# Side-chain swaps in a minibinder against very short patch repair endonuclease

The target is very short patch repair endonuclease from the Terrabacteria group.

Target sequence: MRVTAAHPEGLPTPPRHVAAPSSPAVSARMARQGRRDTAPELALRRELHRLGLRYRVDRALPGMPRRRADVVFTAARLAVFVDGCFWHACPDHATQPASNAAWWREKLATNVARDRDTDARLTAQGWEVLRFWEHADMRAAAGLVEDAWRRRRAGLSSSGSPSTRPAPGEPAT

Starting binder: GKEEKEALDLLWDFAEENWDEVERAFEEVVEEYGGNPTVEQLVEALLKAFDFSGISDPEVLREFLADFFTLMLAVYRERRRQ

Backbone model:
């Protein structure tokens, strides 16, 4: 599940937030980017950069213009999500508050169902999906991403996919 | 009822749409109270920081925020244990 774009200029903000980040451009950038600027997502991207991987961020998913992955490798058809424990129904949420418990359970279950629908649609289109909890060790997570990326690249070279087949005369890929 | 569910859905959408700002405000309040705010302190602080005028039932609003921050504190504390 992803957080939609925020609206810092037209939305209520904490008084301290207004004082600390005084630039309208910074506030507008944060609003446009939403979840992709979270500390766990940034931690994963730093580790991917350290490994030399080139990725795109905040890309709309094929056939799902309102759904986005945190990190996308377009050529490898690999989508990576960093899931917040709050929004994606961490198993420990089973002890949730009682005052609106049925409503919360239904809302969180809807998010889980949406995640599963996204994964199924991507998989049906030949994409691989990796999901990490926001509390994961991001260096380890980046290693798993790199492993998947290498497998996808090797499969593209050997599978003979029409859209990804190397041109005649290129080195074997 | 139906009106309560509609108000809860609006509050959910607001929190989702503004998550970065809500999370920052939450963390600032947590720091102000030495890492141990009560849920009521979080509710009062966020009621002052954000405009909830679109929610006509203040009891529903406060119940949502109390549930919301109970969950946020649980997640926050779990992350800091790692």
């Amino acid at each position: 599940m992803r957080v939609t774009a925020a609206h810092p200029e037209g939305l209520p903000t904490p008084p301290r937030h207004v004082a600390a980040p005084s630039s309208p451009a910074v506030s507008a950038r944060m609003a446009r980017q939403g979840r992709r600027d979270t500390a766990p997502e940034l931690a994963l991207r730093r580790e991917l950069h350290r490994l030399g991987l080139r990725y795109r961020v905040d890309r709309a998913l094929p056939g799902m213009p309102r759904r986005r992955a945190d990190v996308v490798f377009t050529a490898a058809r690999l989508a990576v999500f960093v899931d917040g424990c709050f929004w994606h129904a961490c198993p420990d949420h089973a002890t949730q508050p009682a005052s609106n418990a049925a409503w919360w359970r239904e809302k969180l279950a809807t998010n889980v169902a949406r995640d599963r629908d996204t994964d199924a649609r991507l998989t049906a289109q030949g994409w691989e999906v990796l999901r990490f909890w926001e509390h994961a060790d991001m260096r380890a997570a980046a290693g798993l991403v790199e492993d998947a990326w290498r497998r996808r690249r090797a499969g593209l070279s050997s599978s003979g996919s029409p859209s990804t087949r190397p041109a005649p005369g290129e080195p074997a890929t | 009822g139906k009106e309560e569910k509609e108000a809860l859905d609006l509050l959910w959408d607001f929190a989702e749409e503004n998550w970065d700002e809500v999370e920052r405000a939450f963390e600032e309040v947590v720091e102000e109270y030495g890492g141990n705010p009560t849920v009521e302190q979080l509710v009062e602080a966020l009621l002052k920081a954000f405009d909830f005028s679109g929610i006509s039932d203040p009891e529903v609003l406060r119940e949502f925020l109390a549930d919301f921050f109970t969950l946020m504190l649980a997640v926050y504390r779990e992350r800091r244990r790692q």

All structures and binding changes are computed predictions, not laboratory measurements.

## Trp12→Phe and Val75→Ile

Binder Trp12, in helix 1, lies against the target's Trp87, Trp103, Trp104, Lys107 and Leu108. Val75, in helix 3, meets the target's Cys85, Phe86 and His93. With both swaps in place, predicted binding improves, and this mutant becomes the template, the design on which further swaps are made. Both residues keep their partners, and binder Glu16 gains a hydrogen bond to target Asn111. A smaller ring and a longer aliphatic chain may together fit this hydrophobic surface more closely.

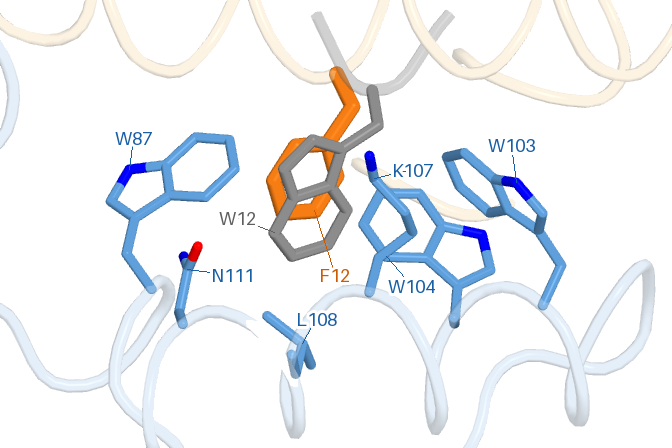
Trp12→Phe near target Trp87, Trp103 and Trp104, with the old side chain gray, the new one orange and target residues blue. Here and below, any dashes link polar atoms that lie close in one sampled model; the description keeps to bonds found in a majority of the models.

## Ala15→Val and Glu27→Trp

In helix 1, Ala15 touches target Trp87, while Glu27 has no stable partner. With these swaps, predicted affinity falls. Val15 still meets Trp87 and Trp27 grazes target Arg36, but binder Phe68 loses Trp87. The branched valine may crowd that ring.

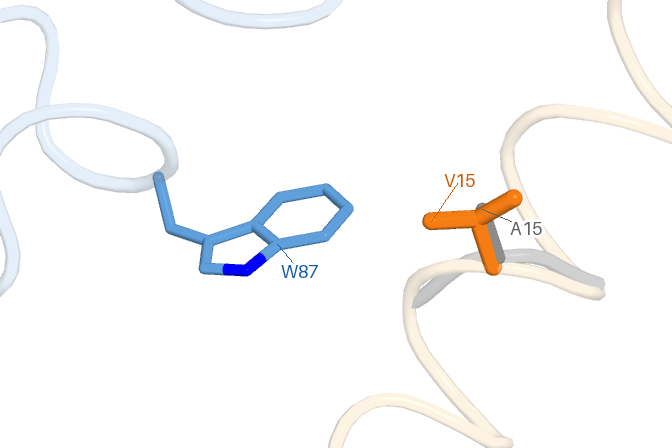
Ala15→Val beside target Trp87, with the old binder overlaid on the new pose.

## Glu4→Ser and Met72→Phe

Glu4, in helix 1, only brushes target Asn100, and Met72, in helix 3, rests on target Phe86. The model suggests that these swaps leave affinity far lower. The mutant cannot be placed reliably, so its contacts offer no explanation, though a rigid ring may not fit where flexible methionine does.

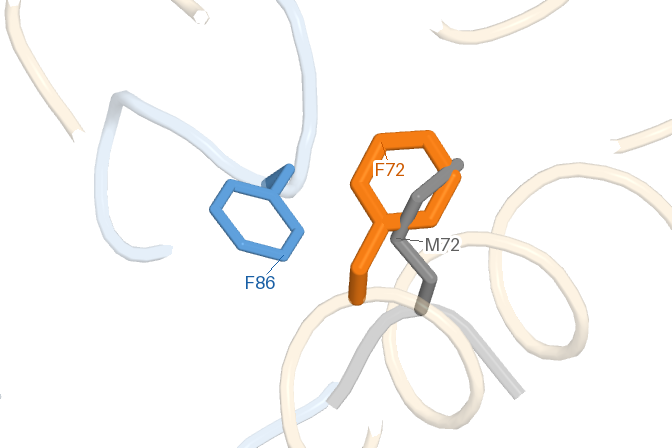
Met72→Phe beside target Phe86, with the mutant overlaid on the template's pose.

## Leu8→Ile and Asp51→Asn

Leu8, in helix 1, contacts target Trp103, and the loop residue Asp51 has no lasting contact. The prediction is much weaker binding. Ile8 retains Trp103, and Asn51 touches target Ser22 and forms a backbone hydrogen bond with target Ala20. Binder Asp67, however, rearranges its hydrogen bonds and loses the one to target Trp104, so the shifted pose may compromise the core.

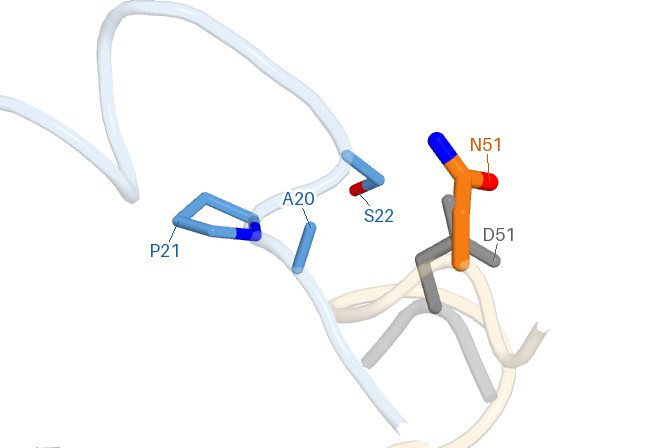
Asp51→Asn near target Ala20, Pro21 and Ser22.

## Glu27→Gln and Phe64→Leu

Glu27 is largely free of the target, whereas Phe64, in helix 3, sits against its Trp103 and Trp104. With this pair in place, the binder is expected to bind far worse. No dependable pose emerges. Losing a ring beside the tryptophans is the likelier cause, although the swap is not tested alone.

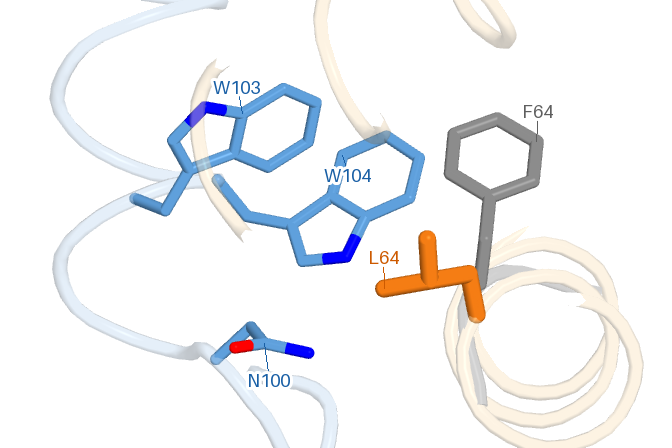
Phe64→Leu near target Trp103 and Trp104, with the mutant overlaid on the template's pose.

## Glu16→Trp and Asp20→Glu

In helix 1, Glu16 touches target Trp87, hydrogen-bonds to Asn111 and forms a salt bridge with Arg114. Binder Asp20 has no consistent partner. Given these swaps, computed affinity decreases. Trp16 keeps only Trp87, and Glu20 gains nothing. A bulky ring may suit this partly polar site poorly.

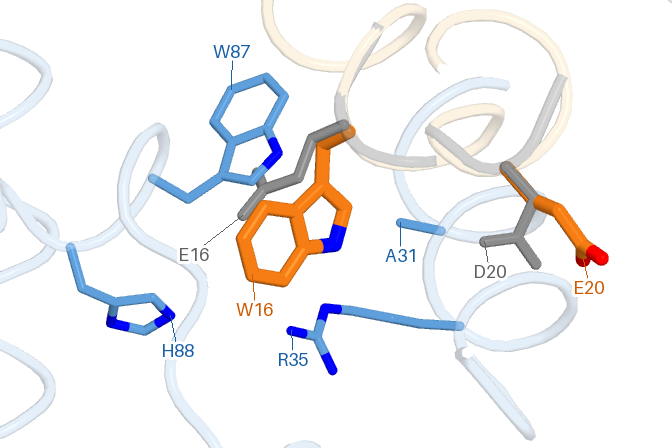
Glu16→Trp and Asp20→Glu near target Ala31, Arg35 and Trp87, with the old binder overlaid on the new pose.

## Glu21→Val and Glu27→Thr

Glu21, in helix 1, contacts target Met30, and Glu27 remains unpaired. The model leaves affinity about where it was, and the template stands. Val21 meets target Val18 instead, while Thr27 finds no steady partner. Both positions appear peripheral.

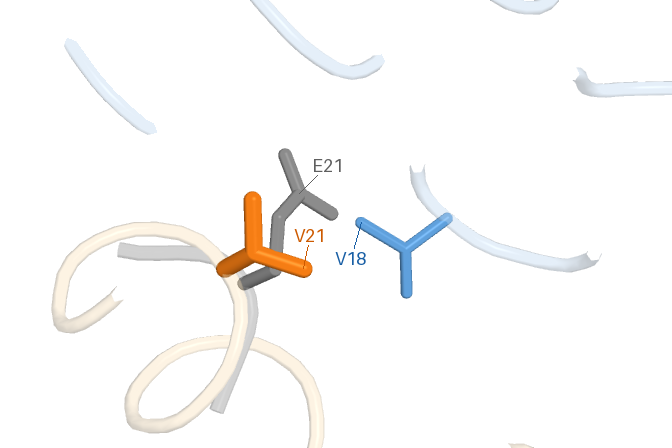
Glu21→Val beside target Val18, with the old binder overlaid on the new pose.

## Leu8→Phe and Glu78→Ala

Leu8 lies on target Trp103, and Glu78, in helix 3, on target His93. Here the forecast is better binding, and the mutant becomes the template. Phe8 reaches target Asn100 as well as Trp103, and Ala78 retains His93. Binder Asp67 gains hydrogen bonds to target Ser99 and Asn100, and binder Thr70 meets target Pro97. The broader ring may cover Trp103 better, though either swap could contribute.

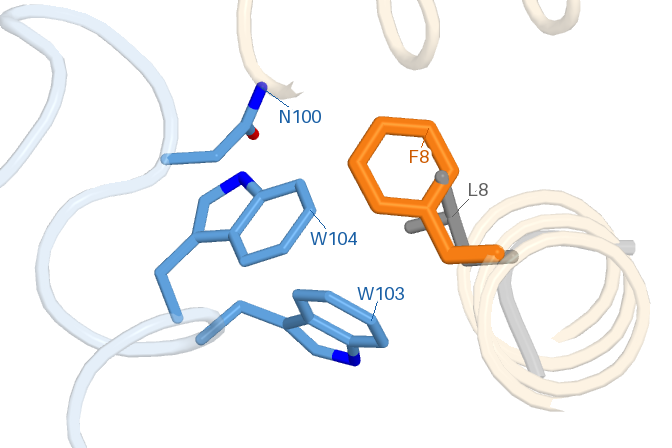
Leu8→Phe near target Asn100, Trp103 and Trp104, with the old binder overlaid on the new pose.

## Phe8→Gly and Asp67→Glu

Phe8 covers target Asn100 and Trp103. Asp67, in helix 3, touches target Pro97 and hydrogen-bonds to Ser99, Asn100 and Trp104. With both replaced, modelled binding is far weaker. Gly8 scarcely reaches Trp103, and Glu67 trades those hydrogen bonds for one to the Trp103 backbone. Removing the ring and lengthening the acid probably each cost some fit.

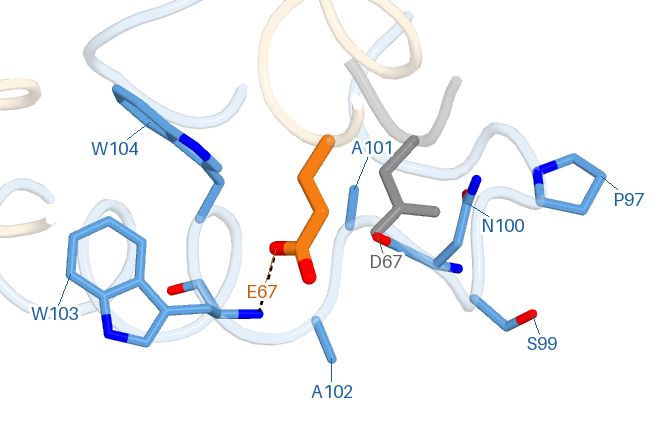
Asp67→Glu near target Pro97, Ser99, Asn100, Trp103 and Trp104.

## Phe8→Tyr and Phe12→Met

Both binder rings contact target Trp103, with Phe12 also spanning Trp87, Trp104, Lys107 and Leu108. After these swaps, expected affinity drops sharply. Tyr8 adds a hydrogen bond to target Asn100, but Met12 loses Leu108, and the salt bridge from binder Asp9 to Lys107 disappears. Methionine may lack the flat surface this aromatic patch favors, or the added hydroxyl may displace the helix.

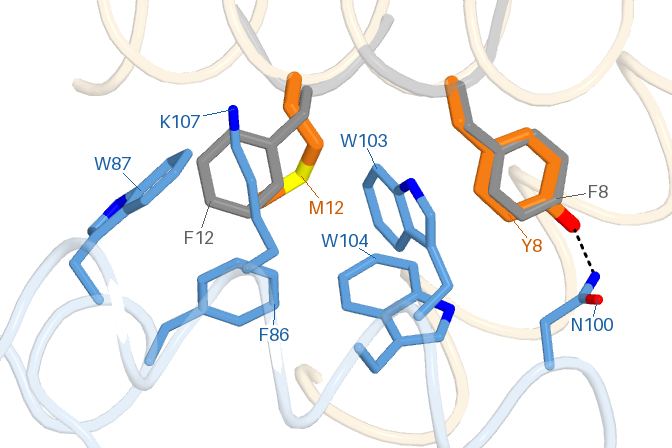
Phe8→Tyr and Phe12→Met near target Trp87, Asn100, Trp103 and Trp104, with the old binder overlaid on the new pose.

## Arg24→Leu and Phe68→Met

Arg24, in helix 1, sits near the like charge of target Arg36. Phe68, in helix 3, contacts target Phe86, Trp87 and Trp104. The model suggests essentially unchanged affinity, so the template is retained. Leu24 touches target Gln33, while Met68 loses Trp87. Relief of repulsion may offset the lost packing, or both effects may be small.

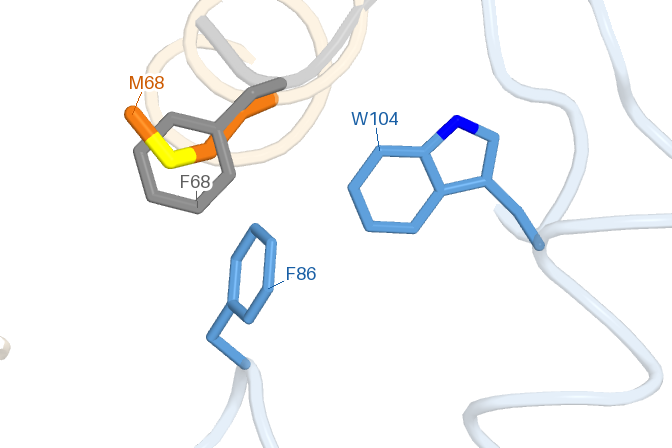
Phe68→Met between target Phe86 and Trp104, with the old binder overlaid on the new pose.

## Glu27→Asp and Ala78→Gln

Glu27 has no regular partner, and Ala78 touches target His93. The prediction amounts to no real change, and neither swap is kept. Asp27 stays unengaged and Gln78 retains His93, suggesting that this edge accepts side chains of different sizes.

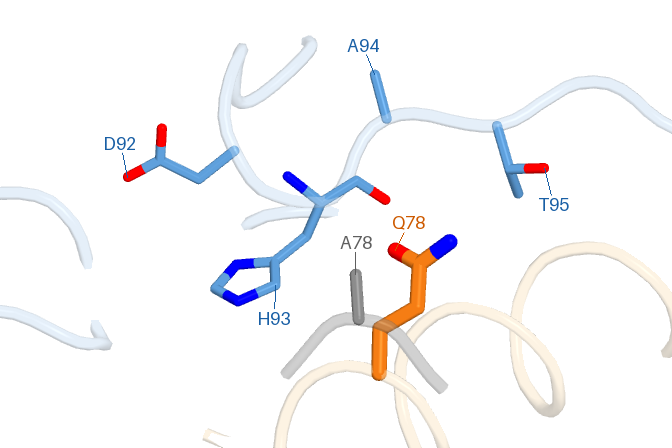
Ala78→Gln near target Asp92, His93 and Thr95.

## Asp20→Asn and Phe68→Tyr

Asp20 skims target Arg36, while Phe68 lies among target Phe86, Trp87 and Trp104. With these swaps in place, the binder is predicted to bind worse. Asn20 still skims Arg36, but Tyr68 loses Trp104. A polar hydroxyl may be hard to accommodate among these rings.

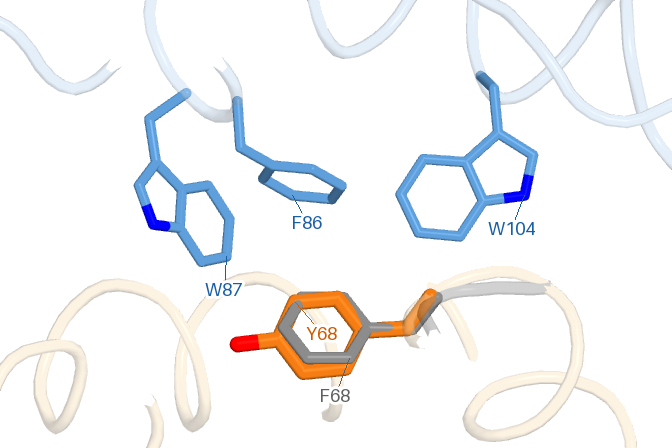
Phe68→Tyr among target Phe86, Trp87 and Trp104, with the old binder overlaid on the new pose.

## Glu16→Gln and Leu71→Met

Glu16 touches target Trp87 and hydrogen-bonds to Asn111. Leu71, in helix 3, contacts target Phe86, Thr95, Gln96, Pro97 and Trp104. Given this pair, computed affinity rises, and the mutant becomes the template. Gln16 gives up Asn111 and Met71 gives up Gln96, but binder Asp67 gains hydrogen bonds to the backbone of target Ala98 and Ser99. Unbranched methionine may let the helix settle against this loop.

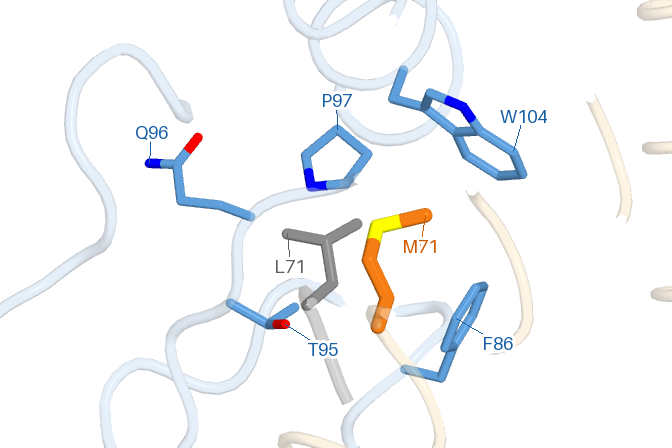
Leu71→Met near target Phe86, Thr95, Pro97 and Trp104.

## Glu28→Leu and Met71→Leu

Glu28, in helix 1, lies against target Arg36, and Met71 spans target Phe86, Thr95, Pro97 and Trp104. The model puts affinity lower with these swaps. Leu28 moves to target Gln33, Leu71 lacks the Pro97 contact, and binder Asp67 loses its bonds to the loop backbone. This supports a role for Met71, although losing the acid near Arg36 may also matter.

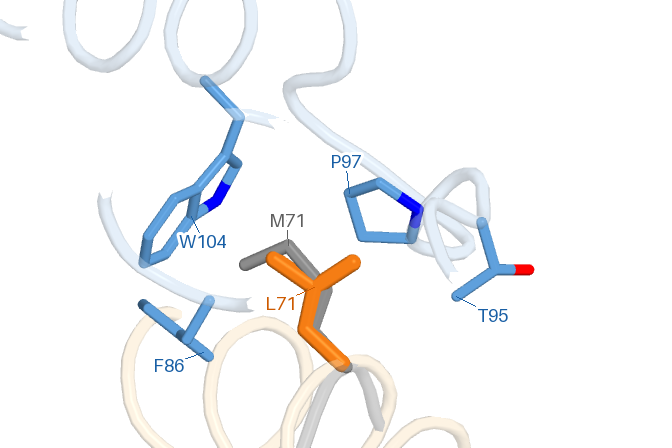
Met71→Leu near target Phe86, Pro97 and Trp104, with the old binder overlaid on the new pose.

## Asp9→Leu and Asp67→Tyr

Asp9, in helix 1, forms a salt bridge with target Lys107, and Asp67 hydrogen-bonds to target Ala98, Ser99, Asn100 and Trp104. The expected result is much worse binding. Leu9 touches Lys107 without pairing its charge, and Tyr67 exchanges the polar network for a bond to the backbone of target Thr95. The loop probably favors a compact acceptor.

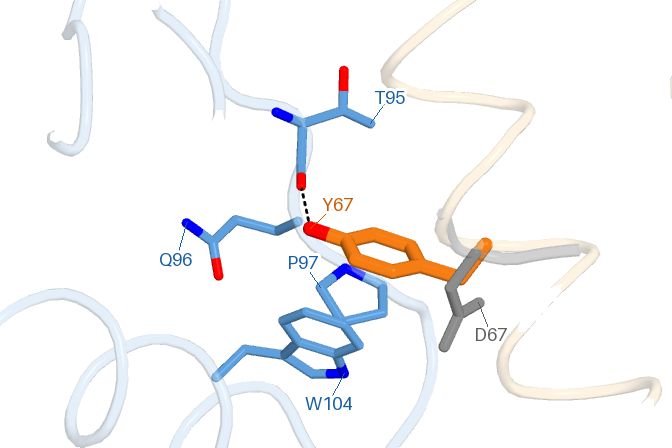
Asp67→Tyr near target Thr95, Pro97 and Trp104, with the old binder overlaid on the new pose.

## The final template

The best design carries Leu8→Phe, Trp12→Phe, Glu16→Gln, Leu71→Met, Val75→Ile and Glu78→Ala. Its interface is confidently modelled, and its predicted binding far exceeds that of the starting binder.

Final binder: GKEEKEAFDLLFDFAQENWDEVERAFEEVVEEYGGNPTVEQLVEALLKAFDFSGISDPEVLREFLADFFTMMLAIYRARRRQ

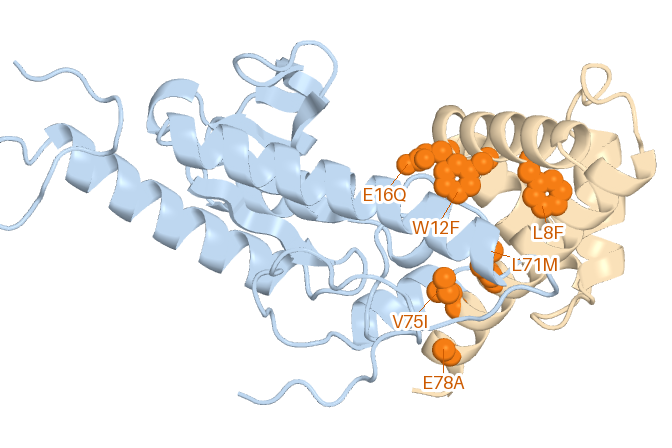
The final complex, with the target pale blue, the binder pale orange and side chains that differ from the start as orange spheres.

## What the predictions favor

The predictions favor hydrophobic side chains from helices 1 and 3 covering the target's Phe86, Trp87, Trp103 and Trp104. On the binder, that means phenylalanine at 8, 12 and 64, phenylalanine or possibly methionine at 68, alanine at 15, methionine at 71 and 72, and isoleucine at 75.

The favored polar anchor is binder Asp67, whose short side chain accepts hydrogen bonds from the target's Ala98–Asn100 loop and Trp104. Binder Asp9 and Arg79 add salt bridges to target Lys107 and Glu134. Binder position 16 accommodates glutamine, and positions 21, 27 and 78 appear tolerant.

Predicted binding suffers in mutants with tyrosine at 8 or 68, no ring at 12 or 64, extra bulk at 15, 16 or 72, or a longer residue at 67. New peripheral contacts do not appear to compensate for a disturbed core. Because every mutant carries two swaps, these preferences for individual positions remain inferences.